Researcher: A loop tryptophan marks this site on the target, an Aspergillus BTB domain-containing protein.

Target sequence: MDHPTHTIDPEGDVIIVLSNANSPFAPDDHEDTTMKKIPGSDSKSEPSDHGEDQHREKRPRLVGEQPSGTPTEDGHLSETPDEKCFRIQVSGRHLILASPVFSKMLTGTWKESTTYQSKGSVEITAEDWDIEAFLILLRAIHAQQSQIPRKLSHEMLAKVAVLINYYDCKDTMSILTEVWINGLNEEIPQTCSREVLLWVWVSQSFKLPSQFKTSTSNIMTYCDGLVTNRGLPIDLRTIKSMNVRRRSAIEKILDRLHNALEELLSGDRGCNFECRSMAYGALTLEMNSANLLSSTLVAPFQGLSYKSLLEKIESFHSPDWDHHQKYNYRSCRLRSLKSLAGTWDSYIEGVDIERLDPDFKKTSLFGFLAKS

Starting 66-residue minibinder: MRAGEISFSDFLRLYKRLRRFNGSIGHAFRAAVLRRADDPDEADRLYAEGQAVLDELRANPEALLY

Here is the predicted structure of the unmutated complex.
């Protein structure tokens, strides 16, 4: 049973045992099996149970739901145990040279190190990696350049970037990553989607300021809730900056709308009682129909994006404003409900990767940071 | 004395879990392990410290979003 499934170096003295391979990459939060994120007070207890679907066992989710016994073994990664286990024969020397992480594992005083030094060979473990991405990394470490694609999809590049970061082998991979980045032809979608978050990760990883600014702008403009990292090792400062900036941008628009109402009530806007009454009534009714007056509309504005807020305002119906013709009052500046709402950029300006605060937040949670 | 008893893979699993919450936290933990964890007593302290941070992150993940 110890035969390699893949051989990078036929004379290699290390076997990497990759278990649970090809686990979901950057999944949606609601696809996360932990579900603790939705503490809807009842989520963690097995509901109406009595079912013993305790996760401590295995996959009891099949209980009573759908029989998912449709497992063709080749087409389905139904999360069956151990089906994604790979044994990869590699050179310990190449690993040590390329990666401080592998170097510490193989030359330190650890269980793996002691075995390697005393027996001349060792099995080491890895988990969850995409096997194709992992083989690309390992072949690069072994200088097998002819077996490495010169062009990667954006998703594959994101997966390889995670591995480069994990094993700390940026120098070894530096020229290949330049080739792969220069070969990308994909555009950054104007959405708040998984693909755009992958662009944030890739652009952070490889220091691509333009793509970083565009992708963070798209996230902030189109997200209708808190932005999360989807399990990607994105810098905390980036995630916090996006959530703070999204919140601030939405707050500014809502504050403008409420200020307009207050100015109409106080008499600071509008030319006479009829004008102010019409404007106040129309703005209030349109805000109400757009759900902008709800007491639940508070930070982090779940269900509302910057873009959708602008679209709601653009759709405000303005009453016939010809009362100014009847009164011939030329000093009134109320032309429409949109004029009361102000003028706003179509997008939130993206984050500048070079201007992130190096120490955006200090916290006692990170004791090992304090010692470093 | 306890040299060779501790698996580096256990530290890497903890590192992977930490970095999924926050790349900067994961990176700092990895740096600490690479720099300081050759001594078994320090390794035990680092592992306990990393686990405590992970438990806090699981208990209050929203604190990292603002």
């Amino acid at each position: 049973m110890d035969h390699p499934t893949h051989t990078i170096d036929p004379e290699g003295d290390v076997i990497i045992v990759l278990s649970n391979a090809n686990s979901p990459f950057a999944p949606d939060d609601h696809e996360d099996t932990t579900m603790k994120k939705i503490p809807g007070s009842d989520s963690k207890s097995e509901p109406s149970d009595h079912g013993e679907d305790q996760h401590r066992e295995k996959r009891p989710r099949l209980v009573g739901e759908q029989p998912s016994g449709t497992p063709t073994e080749d087409g389905h990664l139904s999360e069956t145990p151990d089906e994604k286990c790979f044994r990869i024969q590699v050179s310990g020397r190449h690993l040590i040279l390329a990666s401080p992480v592998f170097s510490k594992m193989l030359t330190g005083t650890w269980k793996e190190s002691t075995t390697y030094q005393s027996k001349g060979s060792v099995e080491i473990t890895a988990e969850d990696w995409d096997i194709e991405a992992f083989l690309i990394l390992l072949r690069a470490i072994h200088a097998q350049q002819s077996q490495i694609p010169r062009k990667l999809s954006h998703e594959m590049l994101a997966k390889v970037a995670v591995l480069i970061n994990y094993y700390d082998c940026k120098d070894t991979m530096s020229i290949l990553t330049e080739v792969w980045i220069n070969g990308l032809n994909e555009e950054i979608p104007q959405t708040c989607s998984r693909e755009v978050l992958l662009w944030v990760w890739v652009s952070q990883s490889f220091k691509l300021p333009s793509q970083f600014k565009t992708s963070t702008s798209n996230i902030m403009t189109y997200c209708d809730g808190l932005v999360t990292n989807r399990g990607l090792p994105i810098d905390l400062r980036t995630i916090k900056s996006m959530n703070v900036r999204r919140r601030s941008a939405i707050e500014k628009i809502l504050d403008r709308l409420h200020n307009a109402l207050e100015e109409l009530l106080s008499g600071d806007r509008g030319c006479n009682f009829e004008c102010r009454s019409m404007a106040y009534g129309a703005l209030t009714l349109e805000m109400n129909s757009a759900n902008l007056l709800s007491s639940t509309l508070v930070a982090p504005f779940q269900g509302l994006s910057y873009k959708s807020l602008l679209e709601k305002i653009e759709s405000f119906h303005s009453p016939d404003w010809d009362h100014h013709q009847k009164y011939n009052y030329r000093s009134c500046r109320l032309r429409s409900l949109k004029s009361l709402a102000g003028t706003w950029d179509s997008y939130i300006e993206g984050v500048d990767i070079e201007r992130l605060d190096p120490d955006f937040k200090k916290t006692s949670l990170f004791g090992f940071l304090a010692k470093s | 004395m306890r040299a060779g008893e501790i698996s580096f893979s256990d530290f890497l699993r903890l590192y992977k879990r930490l970095r999924r919450f926050n790349g900067s936290i994961g990176h700092a933990f990895r740096a600490a392990v690479l720099r300081r964890a050759d001594d078994p007593d320090e390794a035990d302290r680092l592992y306990a410290e990393g686990q405590a941070v992970l438990d806090e992150l699981r208990a209050n993940p929203e604190a990292l979003l603002y």

How do they meet?

Modeller: All structures and outcomes here are computed, not measured. The binder's first helix lies against target Trp110, Val101 and Tyr166, while its second and third reach target Phe366 and Phe368.

Researcher: What about Asn22→Asp with Glu62→Ile? The binder's loop residue Asn22 touches target Leu236; Glu62, in helix 4, has no steady partner.

Modeller: The calculation favors this design, making it the running best. Asp22 hydrogen-bonds to Leu236's backbone, perhaps outweighing repulsion from target Asp235, although neither mutation is isolated.

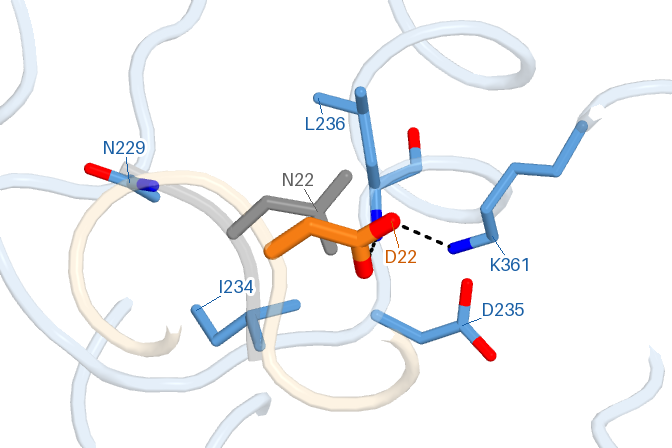
Asn22→Asp near target Asp235 and Leu236, with the old side chain gray, the new orange and target residues blue. Throughout, dashed lines are the polar contacts of just the one model drawn; only those that persist from model to model count as bonds in the text.

Researcher: And Met1→Arg with Ala52→Arg? Met1 rests against target Thr109 and Trp110; Ala52, in helix 3, makes no lasting contact.

Modelled residues aside, does anything change?

Modeller: The outcome is level, so neither is kept. Neither arginine engages the target, suggesting that Met1's contacts are dispensable.

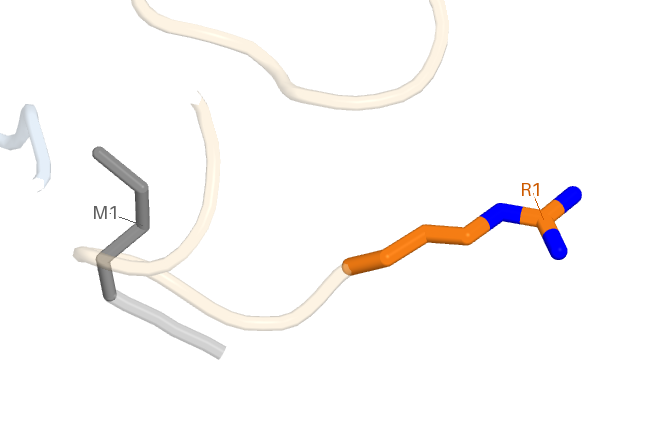
Met1→Arg, with the old binder overlaid on the new pose and no target residue nearby.

Researcher: What of Ala28→Pro with Leu46→Ile? In helix 2, Ala28 meets target Leu369; in helix 3, Leu46 grazes target Phe368.

Modeller: This design is disfavored and dropped. Pro28 still meets Leu369, but Ile46 loses contact, and binder Tyr15 loses its hydrogen bonds to the target backbone. Proline, lacking an amide hydrogen, may disturb the helix.

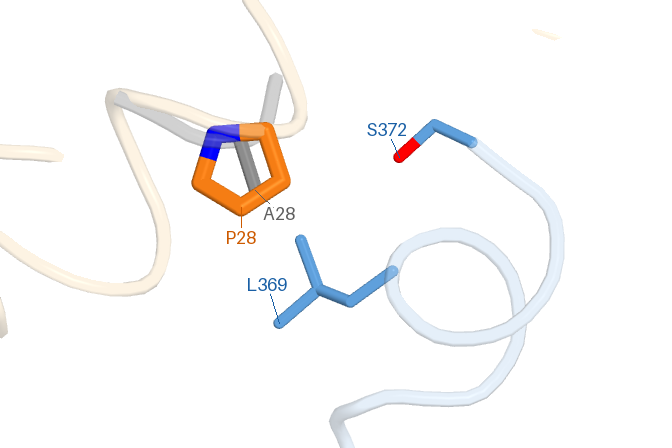
Ala28→Pro near target Leu369 and Ser372.

Researcher: Phe21→Arg with Ser24→Ala? Phe21, ending helix 1, contacts target Thr34 and Asn229; Ser24 brushes target Asp235.

Modeller: The calculation has no real preference, so the running best stays. The pose shifts and Arg21 meets target Asp32. The hydrogen bond to Asn229 survives, probably because it uses the binder's backbone.

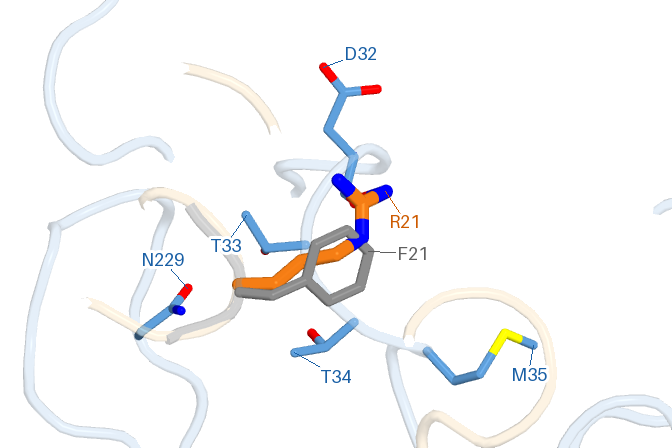
Phe21→Arg near target Asp32, Thr34 and Asn229.

Researcher: How about Lys16→Asn with Val53→Leu? Lys16 forms a salt bridge with target Asp128 and contacts target Glu127, Trp129 and Tyr166; Val53 touches target Leu365.

Modeller: It comes out about even and is set aside. Asn16 retains only Tyr166, and Leu53 keeps Leu365. The contacts don't explain why losing the salt bridge costs so little.

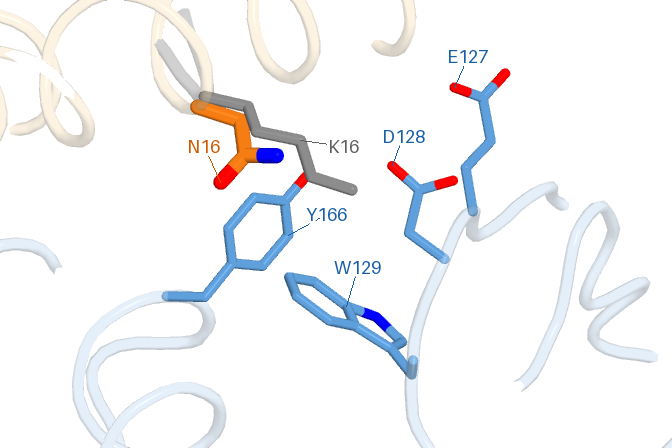
Lys16→Asn near target Glu127, Asp128, Trp129 and Tyr166.

Researcher: And Leu12→Tyr with Ala28→Ile? Leu12, in helix 1, sits against target Val101 and Tyr166, and Ala28 against target Leu369.

Modeller: The calculation strongly disfavors the pair, which is discarded. Tyr12 keeps both neighbors, but the pose shifts, Ile28 has no steady contact, and binder Tyr15 leaves Tyr166. Extra bulk at either position could be responsible.

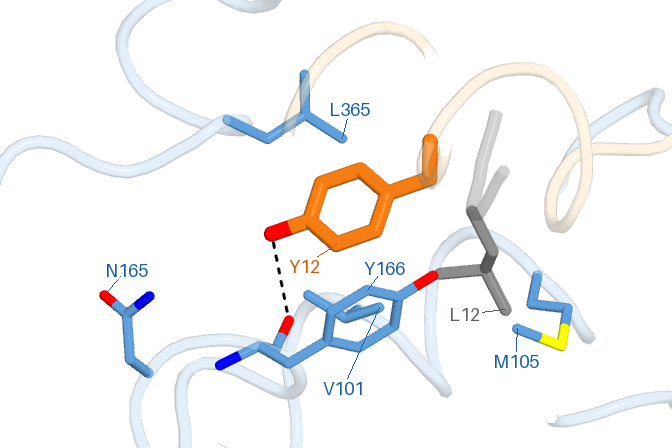
Leu12→Tyr near target Val101, Met105 and Tyr166.

Researcher: Leu46→Thr with Glu56→Asp, both in helix 3? Leu46 skims target Phe368, and Glu56 has no stable partner.

Modeller: Neither favored nor disfavored, so the running best stands. Neither new residue holds the target, suggesting that both positions are peripheral here.

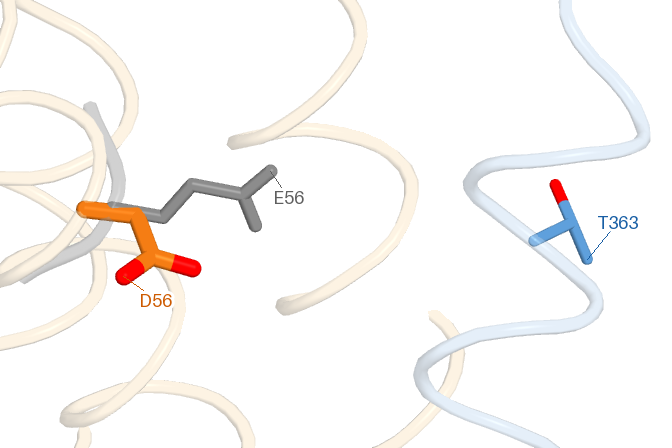
Glu56→Asp near target Thr363.

Researcher: What about Gly23→Ser with Ile25→Leu, in helix 2? Gly23 shares a backbone hydrogen bond with target Ile234; Ile25 touches target Leu365.

Modeller: The result is much the same, and neither carries forward. In a shifted pose, Ser23 bonds to the backbones of target Pro233 and Ile234, and Leu25 meets target Phe366. Binder Tyr15 loses hydrogen bonds, possibly offsetting the gains.

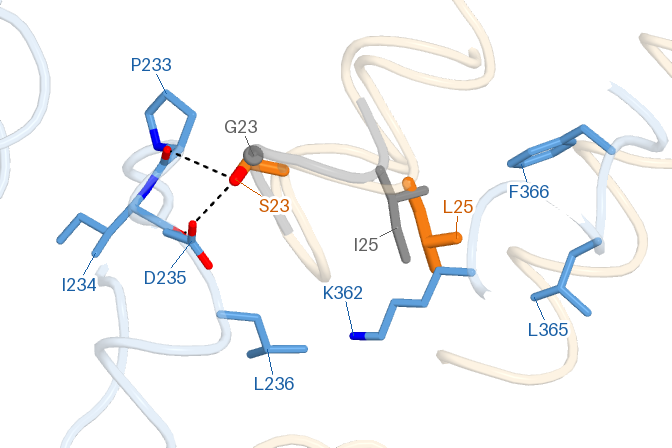
Gly23→Ser and Ile25→Leu near target Pro233, Ile234, Leu365 and Phe366.

Researcher: Ala37→Val with Tyr66→Glu? Loop residue Ala37 lies on target Trp110, and terminal Tyr66 on target Leu226 and Asn243.

Modeller: The calculation is indifferent, so both are left out. Val37 keeps Trp110, while Glu66 keeps only Leu226, hinting that the terminal ring is not essential.

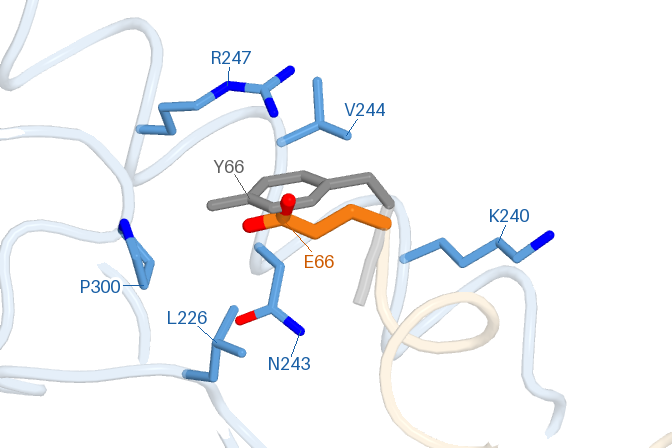
Tyr66→Glu near target Leu226, Asn243 and Arg247.

Researcher: And Ala37→Gly with Glu49→Ile? Ala37 touches target Trp110; Glu49, in helix 3, leans on target Phe368.

Modeller: This design is favored by the calculation and becomes the running best. Ile49 contacts both Phe368 and target Leu369, while Gly37 only grazes Trp110. A nonpolar side chain plausibly suits that greasy patch better than a carboxylate, though glycine's flexibility may contribute. Binder Tyr15 loses its hydrogen bonds here too, so they seem optional.

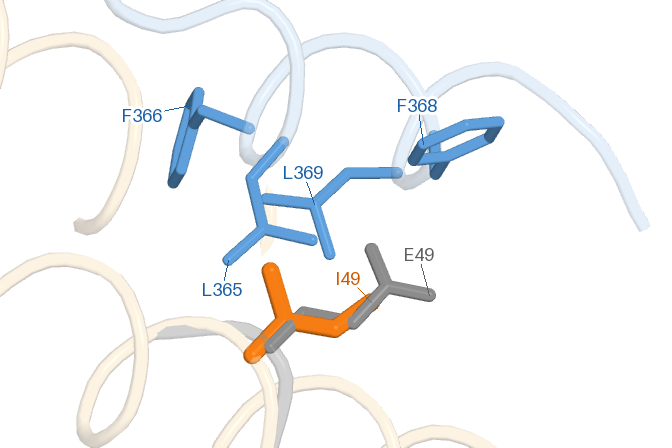
Glu49→Ile near target Phe368 and Leu369.

Researcher: What of Ala28→Glu with Ala52→Arg? Ala28 now meets target Phe366, and Ala52 brushes target Leu365.

Modeller: It roughly ties with the running best, which stays. Arg52 makes no steady contact, while Glu28 touches Leu365 and Phe366 and bonds to their backbones. The cost of shielding its charge from water may cancel that gain.

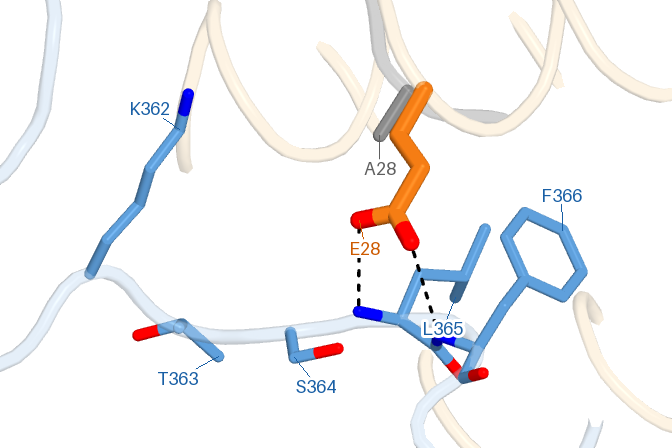
Ala28→Glu near target Leu365 and Phe366.

Researcher: Arg19→Tyr with Asp38→Ser? Arg19, in helix 1, hydrogen-bonds to target Asn165 and touches target Tyr166 and Pro233. Loop residue Asp38 pairs with target Lys104 and bonds to target Thr109 and Trp110.

Modeller: The calculation sees little difference, and neither is adopted. Tyr19 keeps the packing; Ser38 keeps only a backbone bond to Thr109. Binder Tyr15 picks up Asn165, perhaps compensating in part.

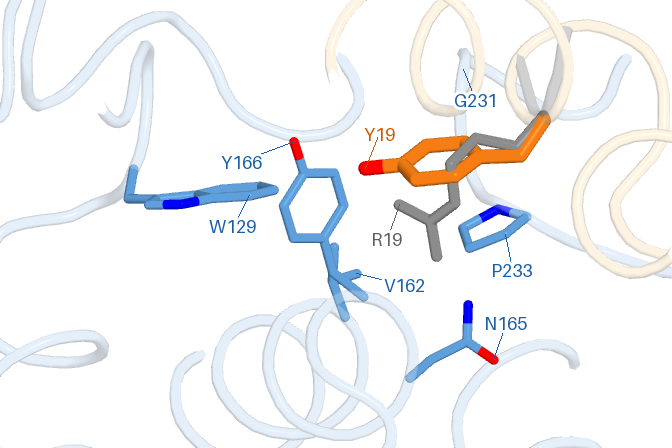
Arg19→Tyr near target Asn165, Tyr166 and Pro233.

Researcher: How about Met1→Arg with Arg19→Gln? Met1 now lacks a steady partner; Arg19 contacts target Asn165, Tyr166 and Pro233.

Modeller: Level again, leaving the running best in place. Arg1 stays free, and Gln19 retains Asn165 and Pro233, so position 19 apparently needs no positive charge.

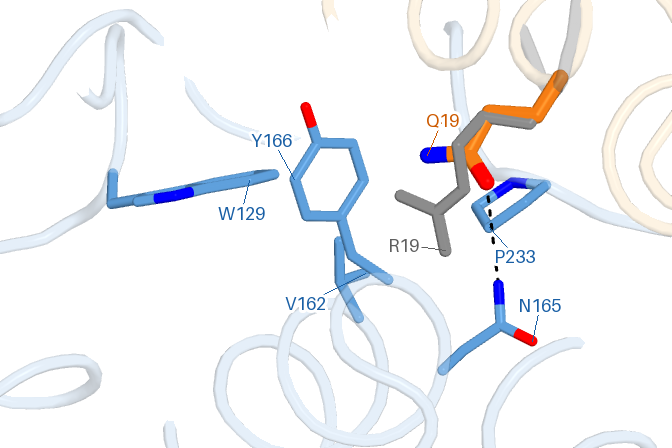
Arg19→Gln near target Asn165, Tyr166 and Pro233.

Researcher: And Met1→Arg with Ala28→Glu, where Met1 is free and Ala28 touches target Phe366?

Modeller: The calculation leans neither way, so neither is kept. Arg1 finds no partner and Glu28 merely skims Phe366, suggesting that its earlier hydrogen bonds are not robust.

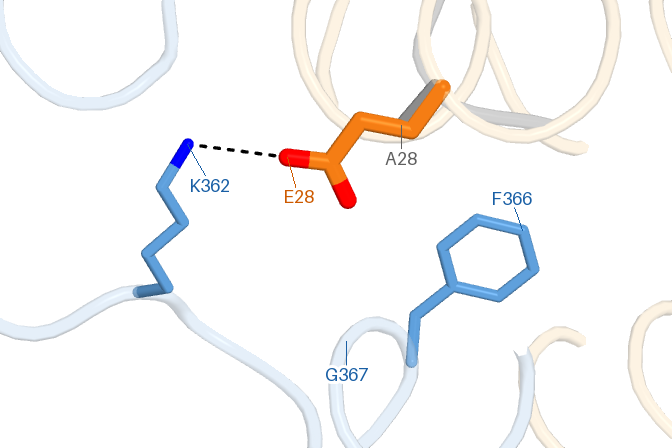
Ala28→Glu near target Lys362, Phe366 and Gly367.

Researcher: Which design is best overall?

Modeller: The one carrying Asn22→Asp, Glu62→Ile, Ala37→Gly and Glu49→Ile. It is strongly favored over the start, with a confidently predicted interface.

Its sequence: MRAGEISFSDFLRLYKRLRRFDGSIGHAFRAAVLRRGDDPDEADRLYAIGQAVLDELRANPIALLY

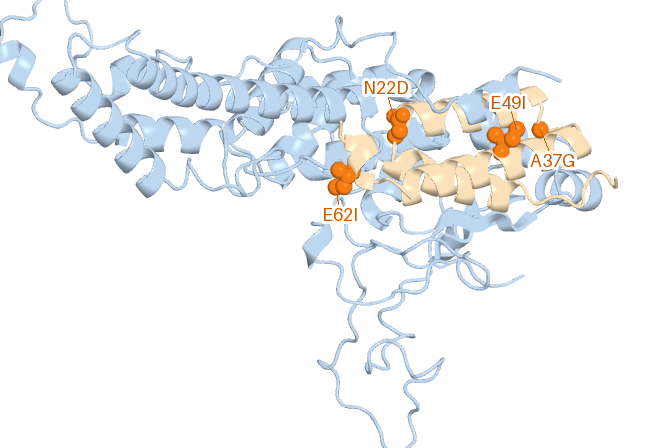
The final complex, with the target pale blue, the binder pale orange and the mutated side chains as orange spheres.

Researcher: So what does this target want from a binder?

Modeller: The predictions favor nonpolar packing edged by polar contacts. Binder Phe8, Phe11, Leu12 and Tyr15 cover target Trp110, Val101 and Tyr166, while binder Arg13 and Arg30 pair with target Glu127 and Asp168. Of these binder residues, only Leu12 is varied, so the others' roles rest on modelled contacts.

The favored mutations put a hydrogen-bonding aspartate at binder position 22, by target Leu236, and a hydrophobic side chain at 49, against target Phe368 and Leu369. They share credit with binder Ile62 and Gly37, respectively. Binder positions 1, 16, 19 and 66 appear tolerant. Avoid proline at 28, and tyrosine at 12 combined with isoleucine at 28, remembering that both warnings come from paired mutations and that glutamate at 28 is tolerated.